# Nanobody substitutions against a Lewinellaceae bacteriocin immunity protein

The target is a bacteriocin immunity protein from Lewinellaceae, possibly a single domain of it.

Target sequence: MSINEILQAQFLEVVENQLRMDDPAETRLTLERLEQAGYSRQDSKKMISACVAVAIADTLSSNEPFDEARYIKNLNRLPDLPE

Starting nanobody, numbered sequentially along the chain: EVQLQASGGGLVQAGGSLRLSCAASGRTVSNGIMAWFRQAPGKEREFVTAIFSSGKIISYTDSVKGRFTISRDNAKNTVYLEMNSLKPEDTAVYYCATYRFEVVDEGDLEVTYEYWGQGTQVTVSS

Backbone model:
């Protein structure tokens, strides 16, 4: 299993935990929006997980806590890639 | 430049415990992902576990789940692997490493290995 696969799976797990806890609620709302737009549930979760990945990479470079506001902004941009 | 040194390996009987350390020297490693890999004789290097600089644990490979615990001490720039209930199958050279990643086209990850440490031998006798 490559490190890419490991990291992608880990970020998907974060998405799954957010959905299970409904925290933040924007993750569920985004998933529903993407599914209604015609994306499969799995593709929608992958897109959301990319937003998780960007947010976590940012914390690694800046030593700042998870930026939830930026995360939510990127969710609203999907299916466009996060910034 | 960052240098990583894994230590704490040794010979232990099955069912025993060991604590591995991965000390980083240099700058900024405390801000990255730290991971443990292992390589058994004749096998490919495999992922064991990883931890973010925040202390949030990324995952454990299934074969070590419930037996191994990763932690970090950012003040010491050190990551630990507590290995309990050791089995002969855990015999390997254990490596620590740092990683970076970027999100690229279609939401895929591109991972760059930044630095790898020298390994420490763990041998579990039956």
């Amino acid at each position: 299993m490559s490190i890419n696969e490991i990291l992608q799976a880990q970020f998907l797990e974060v998405v799954e935990n957010q959905l299970r806890m409904d925290d933040p609620a924007e993750t569920r709302l985004t998933l529903e929006r993407l599914e209604q737009a015609g994306y499969s549930r799995q593709d929608s979760k992958k897109m959301i997980s990319a937003c998780v990945a960007v947010a976590i990479a940012d914390t690694l470079s800046s030593n700042e806590p998870f930026d939830e506001a930026r995360y939510i902004k990127n969710l609203n941009r999907l299916p466009d890639l996060p910034e | 430049e960052v240098q990583l040194q894994a230590s704490g390996g040794g010979l232990v009987q099955a069912g025993g415990s060991l604590r591995l350390s991965c000390a980083a020297s240099g700058r900024t490693v405390s801000n990255g992902i730290m991971a443990w890999f292992r390589q058994a004789p004749g096998k490919e290097r495999e992922f064991v576990t990883a931890i973010f600089s925040s202390g949030k644990i990324i995952s454990y490979t299934d074969s070590v789940k419930g037996r191994f615990t990763i932690s970090r001490d950012n003040a010491k720039n050190t990551v630990y692997l507590e290995m309990n209930s050791l089995k002969p199958e855990d015999t390997a050279v254990y490596y620590c490493a740092t990683y970076r990643f970027e999100v690229v086209d279609e939401g895929d990850l591109e991972v760059t290995y930044e630095y790898w440490g020298q390994g420490t031998q763990v041998t579990v006798s039956s």

All structures and binding effects described here are computed, and none is measured.

## 1. Binder positions 33 and 109

The pair p.Ile33Leu and p.Leu109Phe is likely neutral for binding relative to the starting design, which remains the incumbent. Originally, CDR1 Ile33 rests on target Leu60, while CDR3 Leu109 lies against target Leu7, Gln8 and Phe11 and makes a backbone hydrogen bond to target Asn4. Both replacements stay hydrophobic, but the variant cannot be placed reliably, so its contacts are unknown.

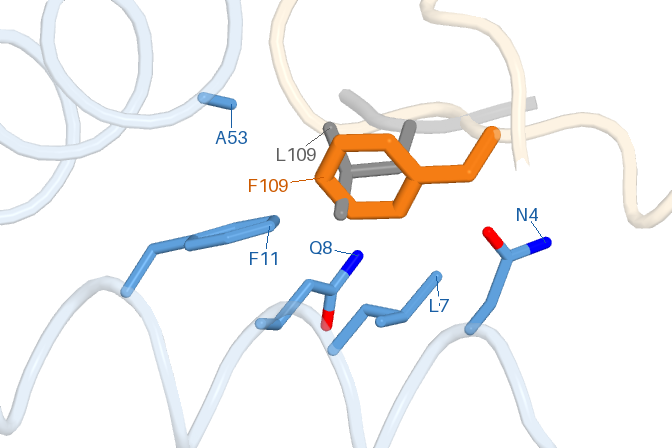
p.Leu109Phe near target Asn4, Leu7, Gln8 and Phe11, with the old side chain gray, the new one orange and target residues blue. Each close-up shows one of several predicted models, with close polar atoms joined by dashes; the discussion ignores those that don't recur across predictions.

## 2. Binder positions 107 and 109

Relative to the incumbent, p.Gly107Asp with p.Leu109Lys makes the predicted interaction weaker. CDR3 Gly107 only grazes target Lys46, Ala50 and Leu81, and the variant has no dependable pose. A lysine may suit the nonpolar surface of target Leu7 and Phe11 poorly, although the aspartate could also be responsible.

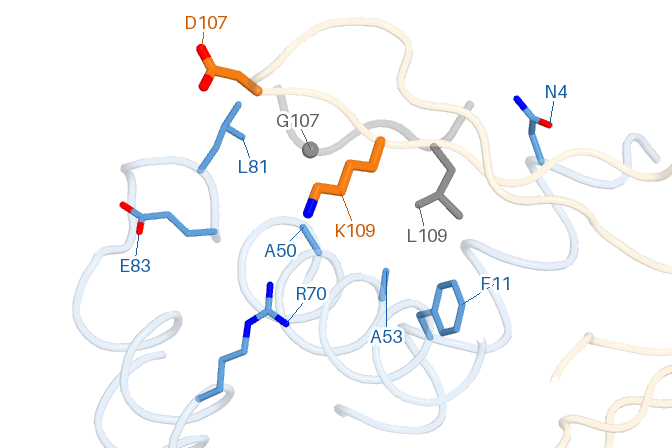
p.Leu109Lys and p.Gly107Asp, overlaid on the earlier pose, near target Asn4, Phe11, Ala50 and Leu81.

## 3. Binder positions 103 and 111

Carrying p.Val103Leu and p.Val111Leu, the binder is expected to bind less readily. In the incumbent's CDR3, Val103 meets target Val54 and Val111 meets target Ile3. Leucine is longer and lacks valine's branch next to the backbone, so shape may matter, but the variant's placement is too uncertain to tell.

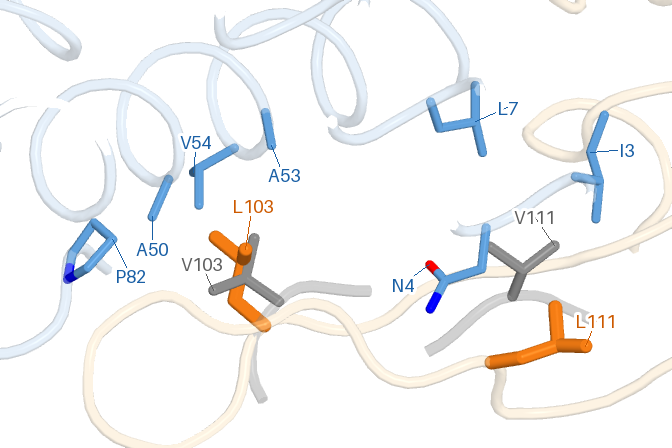
p.Val103Leu and p.Val111Leu with target Ile3, Leu7, Ala53 and Val54.

## 4. Binder positions 31 and 59

Together, p.Asn31Thr and p.Ser59Pro leave an about equally good predicted binder, and the incumbent stays. CDR1 Asn31 skims target Leu60, whereas Thr31 settles against target Asn63. In CDR2, Pro59 turns the faint contact of Ser59 with target Gln10 into real packing, but binder Ile58 lets go of that glutamine. The gains and loss may cancel.

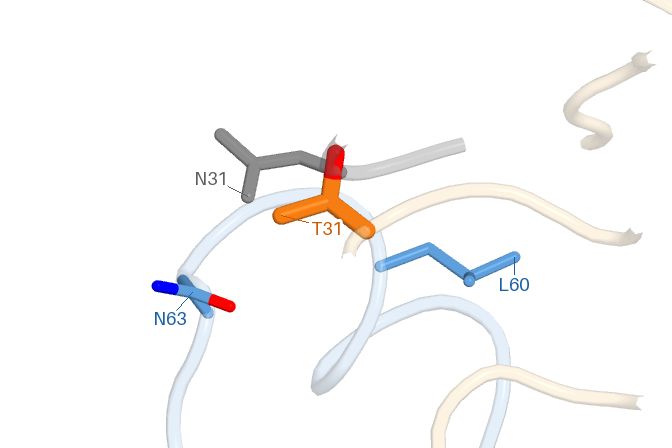
p.Asn31Thr beside target Leu60 and Asn63.

## 5. Binder positions 53 and 106

With p.Ser53Lys and p.Glu106Ala, the binder likely ranks alongside the incumbent, which is kept. CDR2 Ser53 hardly reaches target Leu60, and CDR3 Glu106 only brushes target Lys46 and Leu81. Such marginal contacts may leave little to lose, though the new side chains cannot be located with confidence.

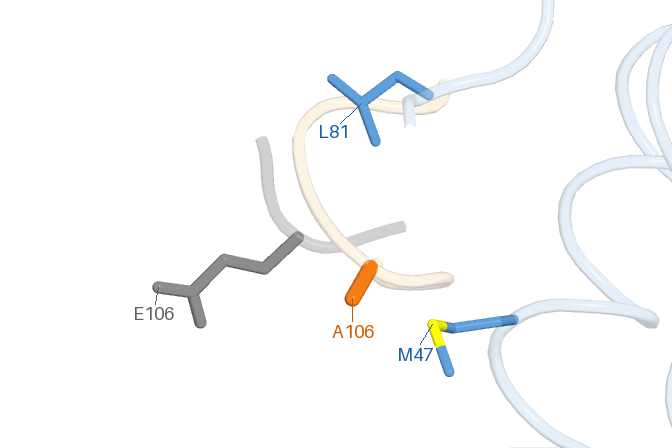
p.Glu106Ala near target Met47 and Leu81.

## 6. Binder positions 101 and 111

The pair p.Phe101Tyr and p.Val111Ile is likely highly beneficial for binding, and this design becomes the incumbent. CDR3 Tyr101 keeps the phenylalanine's contacts with target Leu7, Phe11, Ala53 and Ala57, and adds a hydrogen bond to the Ala53 backbone. Ile111 holds target Ile3 and extends to Asn4. Binder Phe52 also gains target Leu7, and binder Val103 gains target Ala50.

Each substitution keeps its predecessor's shape while adding a small group, a hydroxyl or a methyl. This plausibly tightens the existing fit, but their separate shares are unknown.

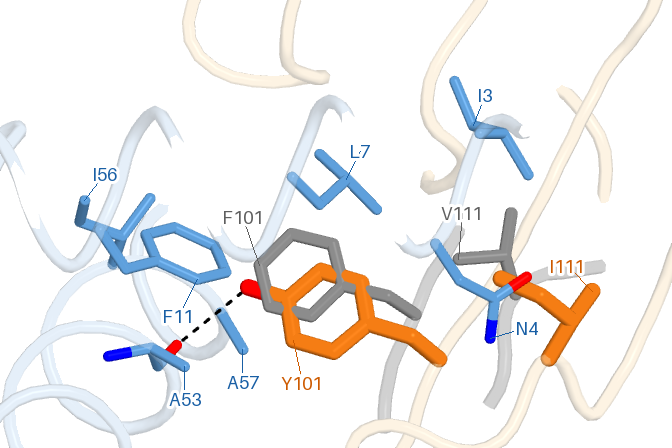
p.Phe101Tyr and p.Val111Ile among target Ile3, Asn4, Leu7, Phe11, Ala53 and Ala57.

## 7. Binder positions 58 and 111

Relative to the incumbent, p.Ile58Leu with p.Ile111Thr weakens the modelled interaction. Leu58 retains target Gln10 and adds Leu7, while Thr111 trades packing on target Ile3 and Asn4 for a hydrogen bond to Asn4. Binder Phe37 picks up target Ile3, and binder Leu109 packs against target Asn4. These gains may not repay the loss of a hydrophobic side chain at 111.

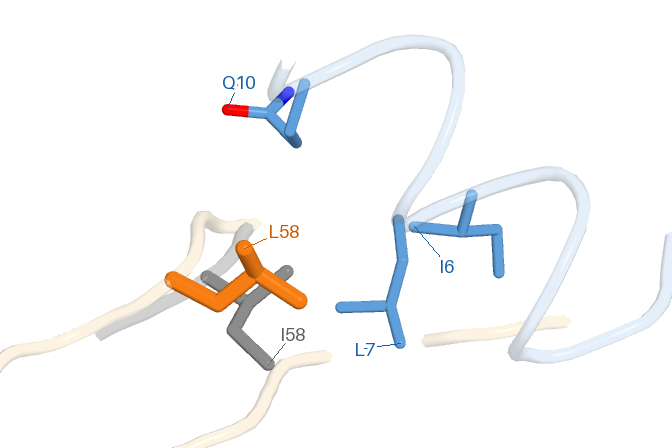
p.Ile58Leu with target Ile6, Leu7 and Gln10.

## 8. Binder positions 54 and 107

Given p.Ser54Thr and p.Gly107Leu, the binder is predicted to bind far less readily. CDR2 Ser54 lies just within reach of target Thr59, as does Gly107 of target Gln8, Lys46 and Ala50. No reliable pose emerges for the variant. Since the design with Asp107 also falls behind, the loop may need glycine's small size or backbone freedom.

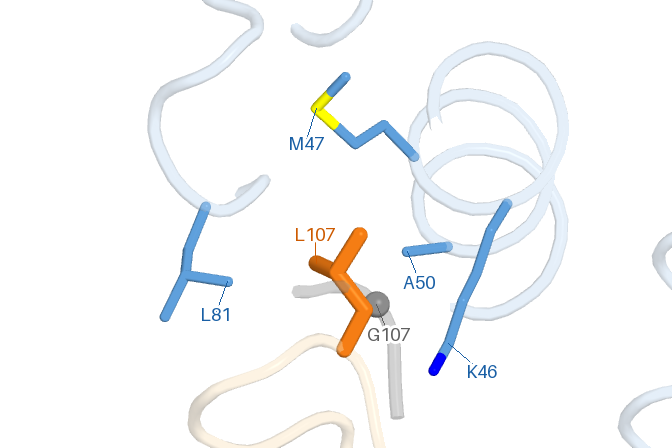
p.Gly107Leu near target Lys46, Met47, Ala50 and Leu81.

## 9. Binder positions 58 and 111

Combining p.Ile58Tyr and p.Ile111Leu leaves a weaker predicted binder. Tyr58 finds no stable partner, and binder Ser59 takes over the contact with target Gln10. Leu111 keeps target Ile3 but drops Asn4, while binder Val103 loses target Ala50. As in design 3, leucine at 111 accompanies a decline, suggesting that hydrophobicity alone is insufficient there.

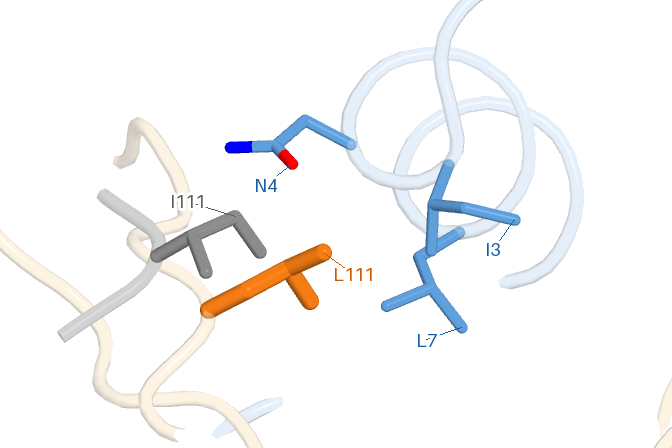
p.Ile111Leu with target Ile3, Asn4 and Leu7.

## 10. Binder positions 101 and 107

With p.Tyr101Glu and p.Gly107Leu, the binder likely ranks far below the incumbent. Glutamate replaces the ring lying among target Leu7, Phe11, Ala53 and Ala57, and the complex cannot be modelled with confidence. Burying a charge there should be costly, but Leu107 also features in the steep decline of design 8, so the cause is unresolved.

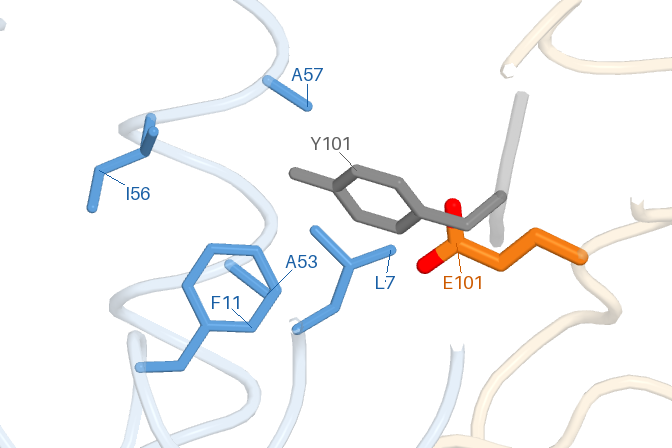
p.Tyr101Glu among target Leu7, Phe11, Ala53, Ile56 and Ala57.

## 11. Binder positions 106 and 109

The pair p.Glu106Val and p.Leu109Tyr is likely beneficial for binding and becomes the incumbent. Val106 packs against target Lys46 and Ala50, where glutamate made only glancing contact. Tyr109 preserves the backbone hydrogen bond and packing of Leu109, and extends that packing to target Asn4 and Ala53. Broader nonpolar coverage may explain the gain.

The pose also shifts. Binder Phe37 meets target Ile6, binder Ile57 meets target Ile56, and framework Lys65 forms a salt bridge with target Glu13. Binder Ile33 and Phe52 leave target Leu7, and binder Val103 leaves target Ala50.

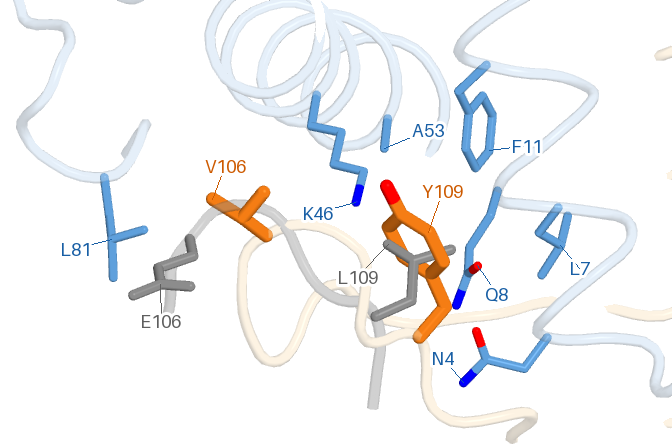
p.Leu109Tyr and p.Glu106Val with target Asn4, Leu7, Phe11, Lys46 and Ala53.

## 12. Binder positions 101 and 109

Relative to the incumbent, the reversions p.Tyr101Phe and p.Tyr109Leu make the computed interaction weaker. Phe101 keeps the ring's packing and adds target Ile56, but lacks the hydrogen bonds that Tyr101 now makes to the backbone of target Ala53 and Ala57. Leu109 falls short of target Ala53, and the salt bridge from binder Lys65 disappears. This supports the tyrosines jointly without separating them.

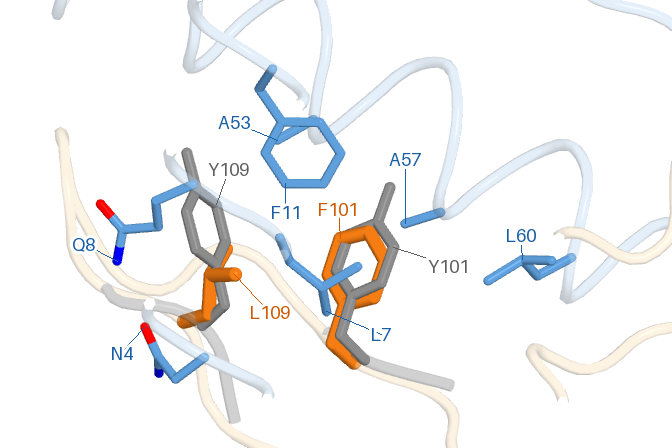
p.Tyr101Phe and p.Tyr109Leu with target Leu7, Phe11, Ala53, Ala57 and Leu60.

## 13. Binder positions 32 and 33

Carrying p.Gly32Val and p.Ile33Tyr in CDR1, the binder is expected to bind less readily. Val32, like glycine, scarcely contacts target Leu60, while Tyr33 abandons Leu60 for target Leu7 and Gln10. Binder Phe37 gains target Ile3 as binder Glu114 loses it, and binder Ile57 gains target Val14. These mixed changes do not clearly explain the decline.

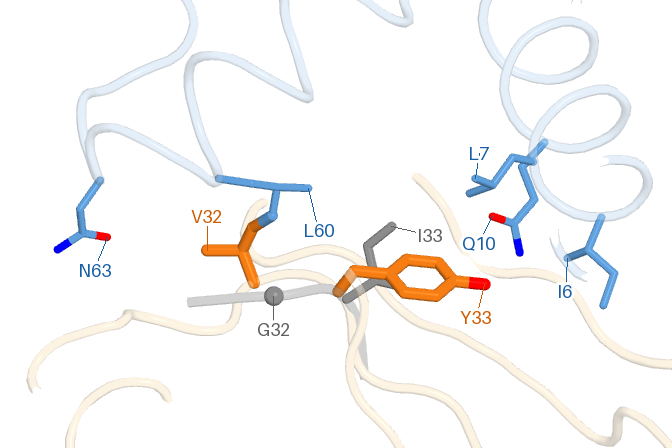
p.Ile33Tyr and p.Gly32Val near target Leu7, Gln10 and Leu60.

## 14. Binder positions 99 and 109

Together, p.Tyr99Leu and p.Tyr109Val leave a weaker predicted binder. CDR3 Leu99 still covers target Ile3, as the tyrosine does. Val109 keeps the backbone hydrogen bond to target Asn4 but none of the packing, probably because it is too short. Binder Phe37, Phe52 and Lys65 also lose target Ile6, Phe11 and Glu13, respectively.

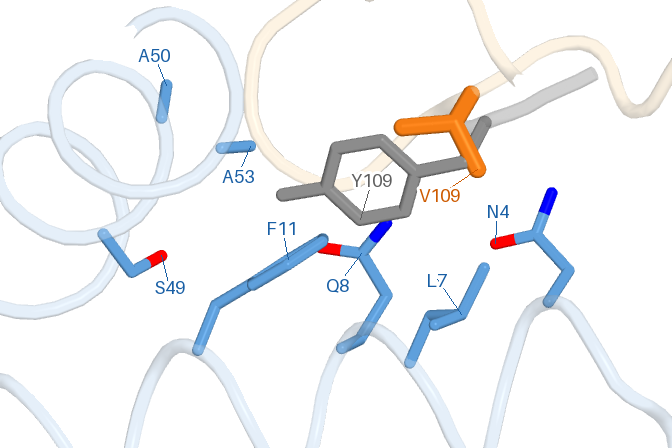
p.Tyr109Val with target Asn4, Leu7, Gln8, Phe11 and Ala53.

## 15. Binder positions 53 and 57

With p.Ser53Gly and p.Ile57Leu in CDR2, the binder likely ranks above the incumbent and replaces it. Gly53 remains as marginal to target Leu60 as serine, while Leu57 rests on target Val14 instead of Ile56. Binder Phe52 regains target Leu7, and binder Tyr101 releases target Leu60. A better seating of CDR2 is plausible, though neither substitution is tested alone.

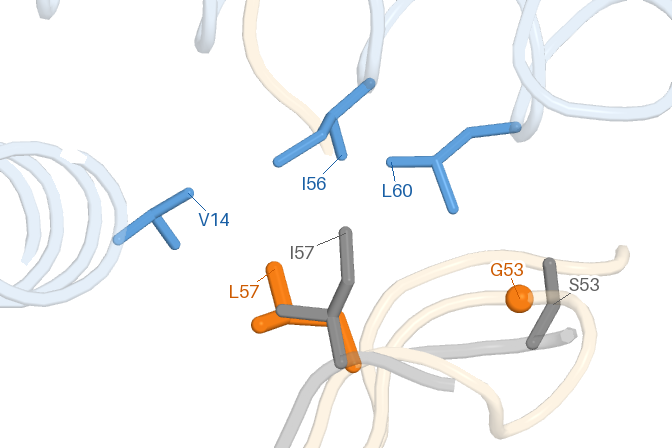
p.Ile57Leu and p.Ser53Gly near target Val14, Ile56 and Leu60.

## 16. Binder positions 99 and 111

The pair p.Tyr99Ser and p.Ile111Thr is likely highly detrimental to binding. Both original side chains cover target Ile3, and both replacements are smaller and more polar. The variant's pose is uncertain, but stripping hydrophobic cover from Ile3 is a reasonable explanation that also fits design 7.

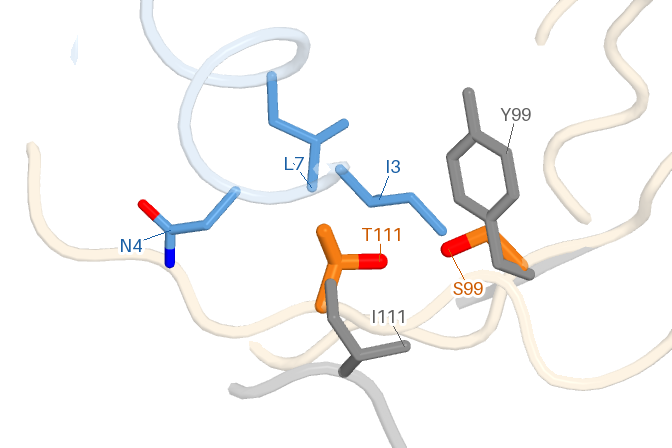
p.Ile111Thr and p.Tyr99Ser, overlaid on the earlier pose, near target Ile3, Asn4 and Leu7.

## 17. Binder positions 106 and 109

Relative to the incumbent, p.Val106Tyr with p.Tyr109Val makes the predicted interaction far weaker. Tyr106 keeps target Met47, trades Lys46 for Leu81 and hydrogen-bonds to the backbone of target Pro79. Val109 retains target Asn4 and Leu7 but loses Gln8, Phe11 and Ala53. Binder Tyr99, Asp108 and Ile111 gain target Leu7, Gln8 and Asn4, respectively, yet binder Phe52 leaves target Phe11. As in design 14, the decline may reflect poorer coverage of Phe11.

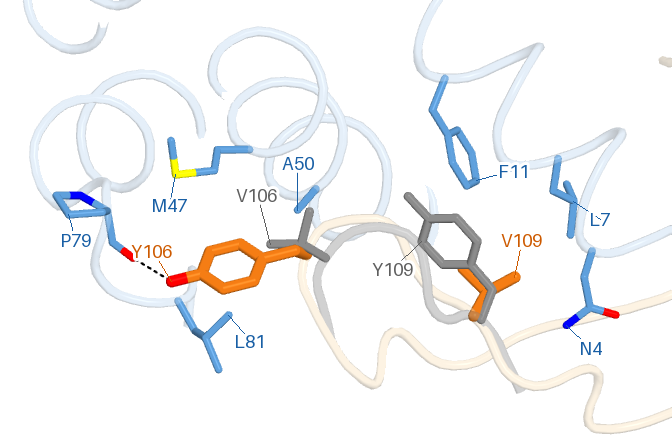
p.Tyr109Val and p.Val106Tyr with target Asn4, Leu7, Phe11, Met47, Pro79 and Leu81.

## What the predictions favor

Design 15 is the best overall, with a confidently modelled interface and a predicted rank far above the start. It carries p.Ser53Gly, p.Ile57Leu, p.Phe101Tyr, p.Glu106Val, p.Leu109Tyr and p.Val111Ile.

Final sequence: EVQLQASGGGLVQAGGSLRLSCAASGRTVSNGIMAWFRQAPGKEREFVTAIFGSGKLISYTDSVKGRFTISRDNAKNTVYLEMNSLKPEDTAVYYCATYRYEVVDVGDYEITYEYWGQGTQVTVSS

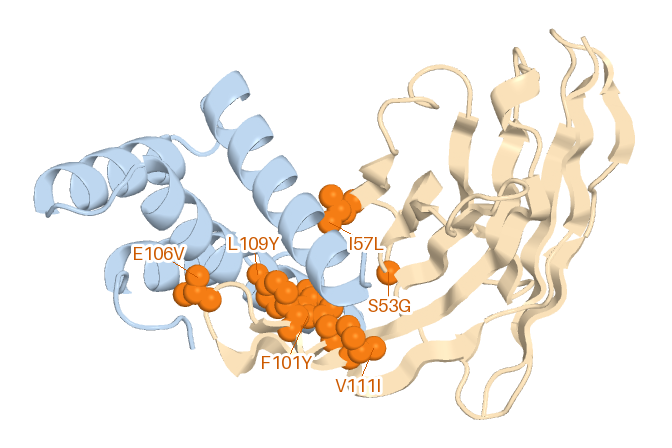
The final complex, with the target pale blue, the binder pale orange and side chains that differ from the start as orange spheres.

The predictions favor a binder that covers the target's largely nonpolar helical surface, mainly through CDR3. Tyrosines at binder positions 101 and 109 share target Leu7, Phe11 and Ala53, anchored by hydrogen bonds from Tyr101 to the target backbone and from the Tyr109 backbone to target Asn4. Target Ile3 is best served by a large hydrophobic side chain at binder 99 and isoleucine at 111. Compact valines at binder 103 and 106 suit target Val54 and the Lys46–Met47 patch, with glycine at 107.

Outside CDR3, binder Phe52 adds aromatic cover over target Leu7 and Phe11, while binder Ile33 and Leu57 supply aliphatic contacts to target Leu60 and Val14. In the framework, Phe37 and Phe47 meet target Ile6, and Lys65 pairs with target Glu13.

Because substitutions come in pairs, the cautions for individual positions are inferences. The predictions disfavor charge at binder 101 or 109, a short side chain at 109, small polar residues at 99 or 111, leucine at 111, and replacing Gly107 with a larger residue.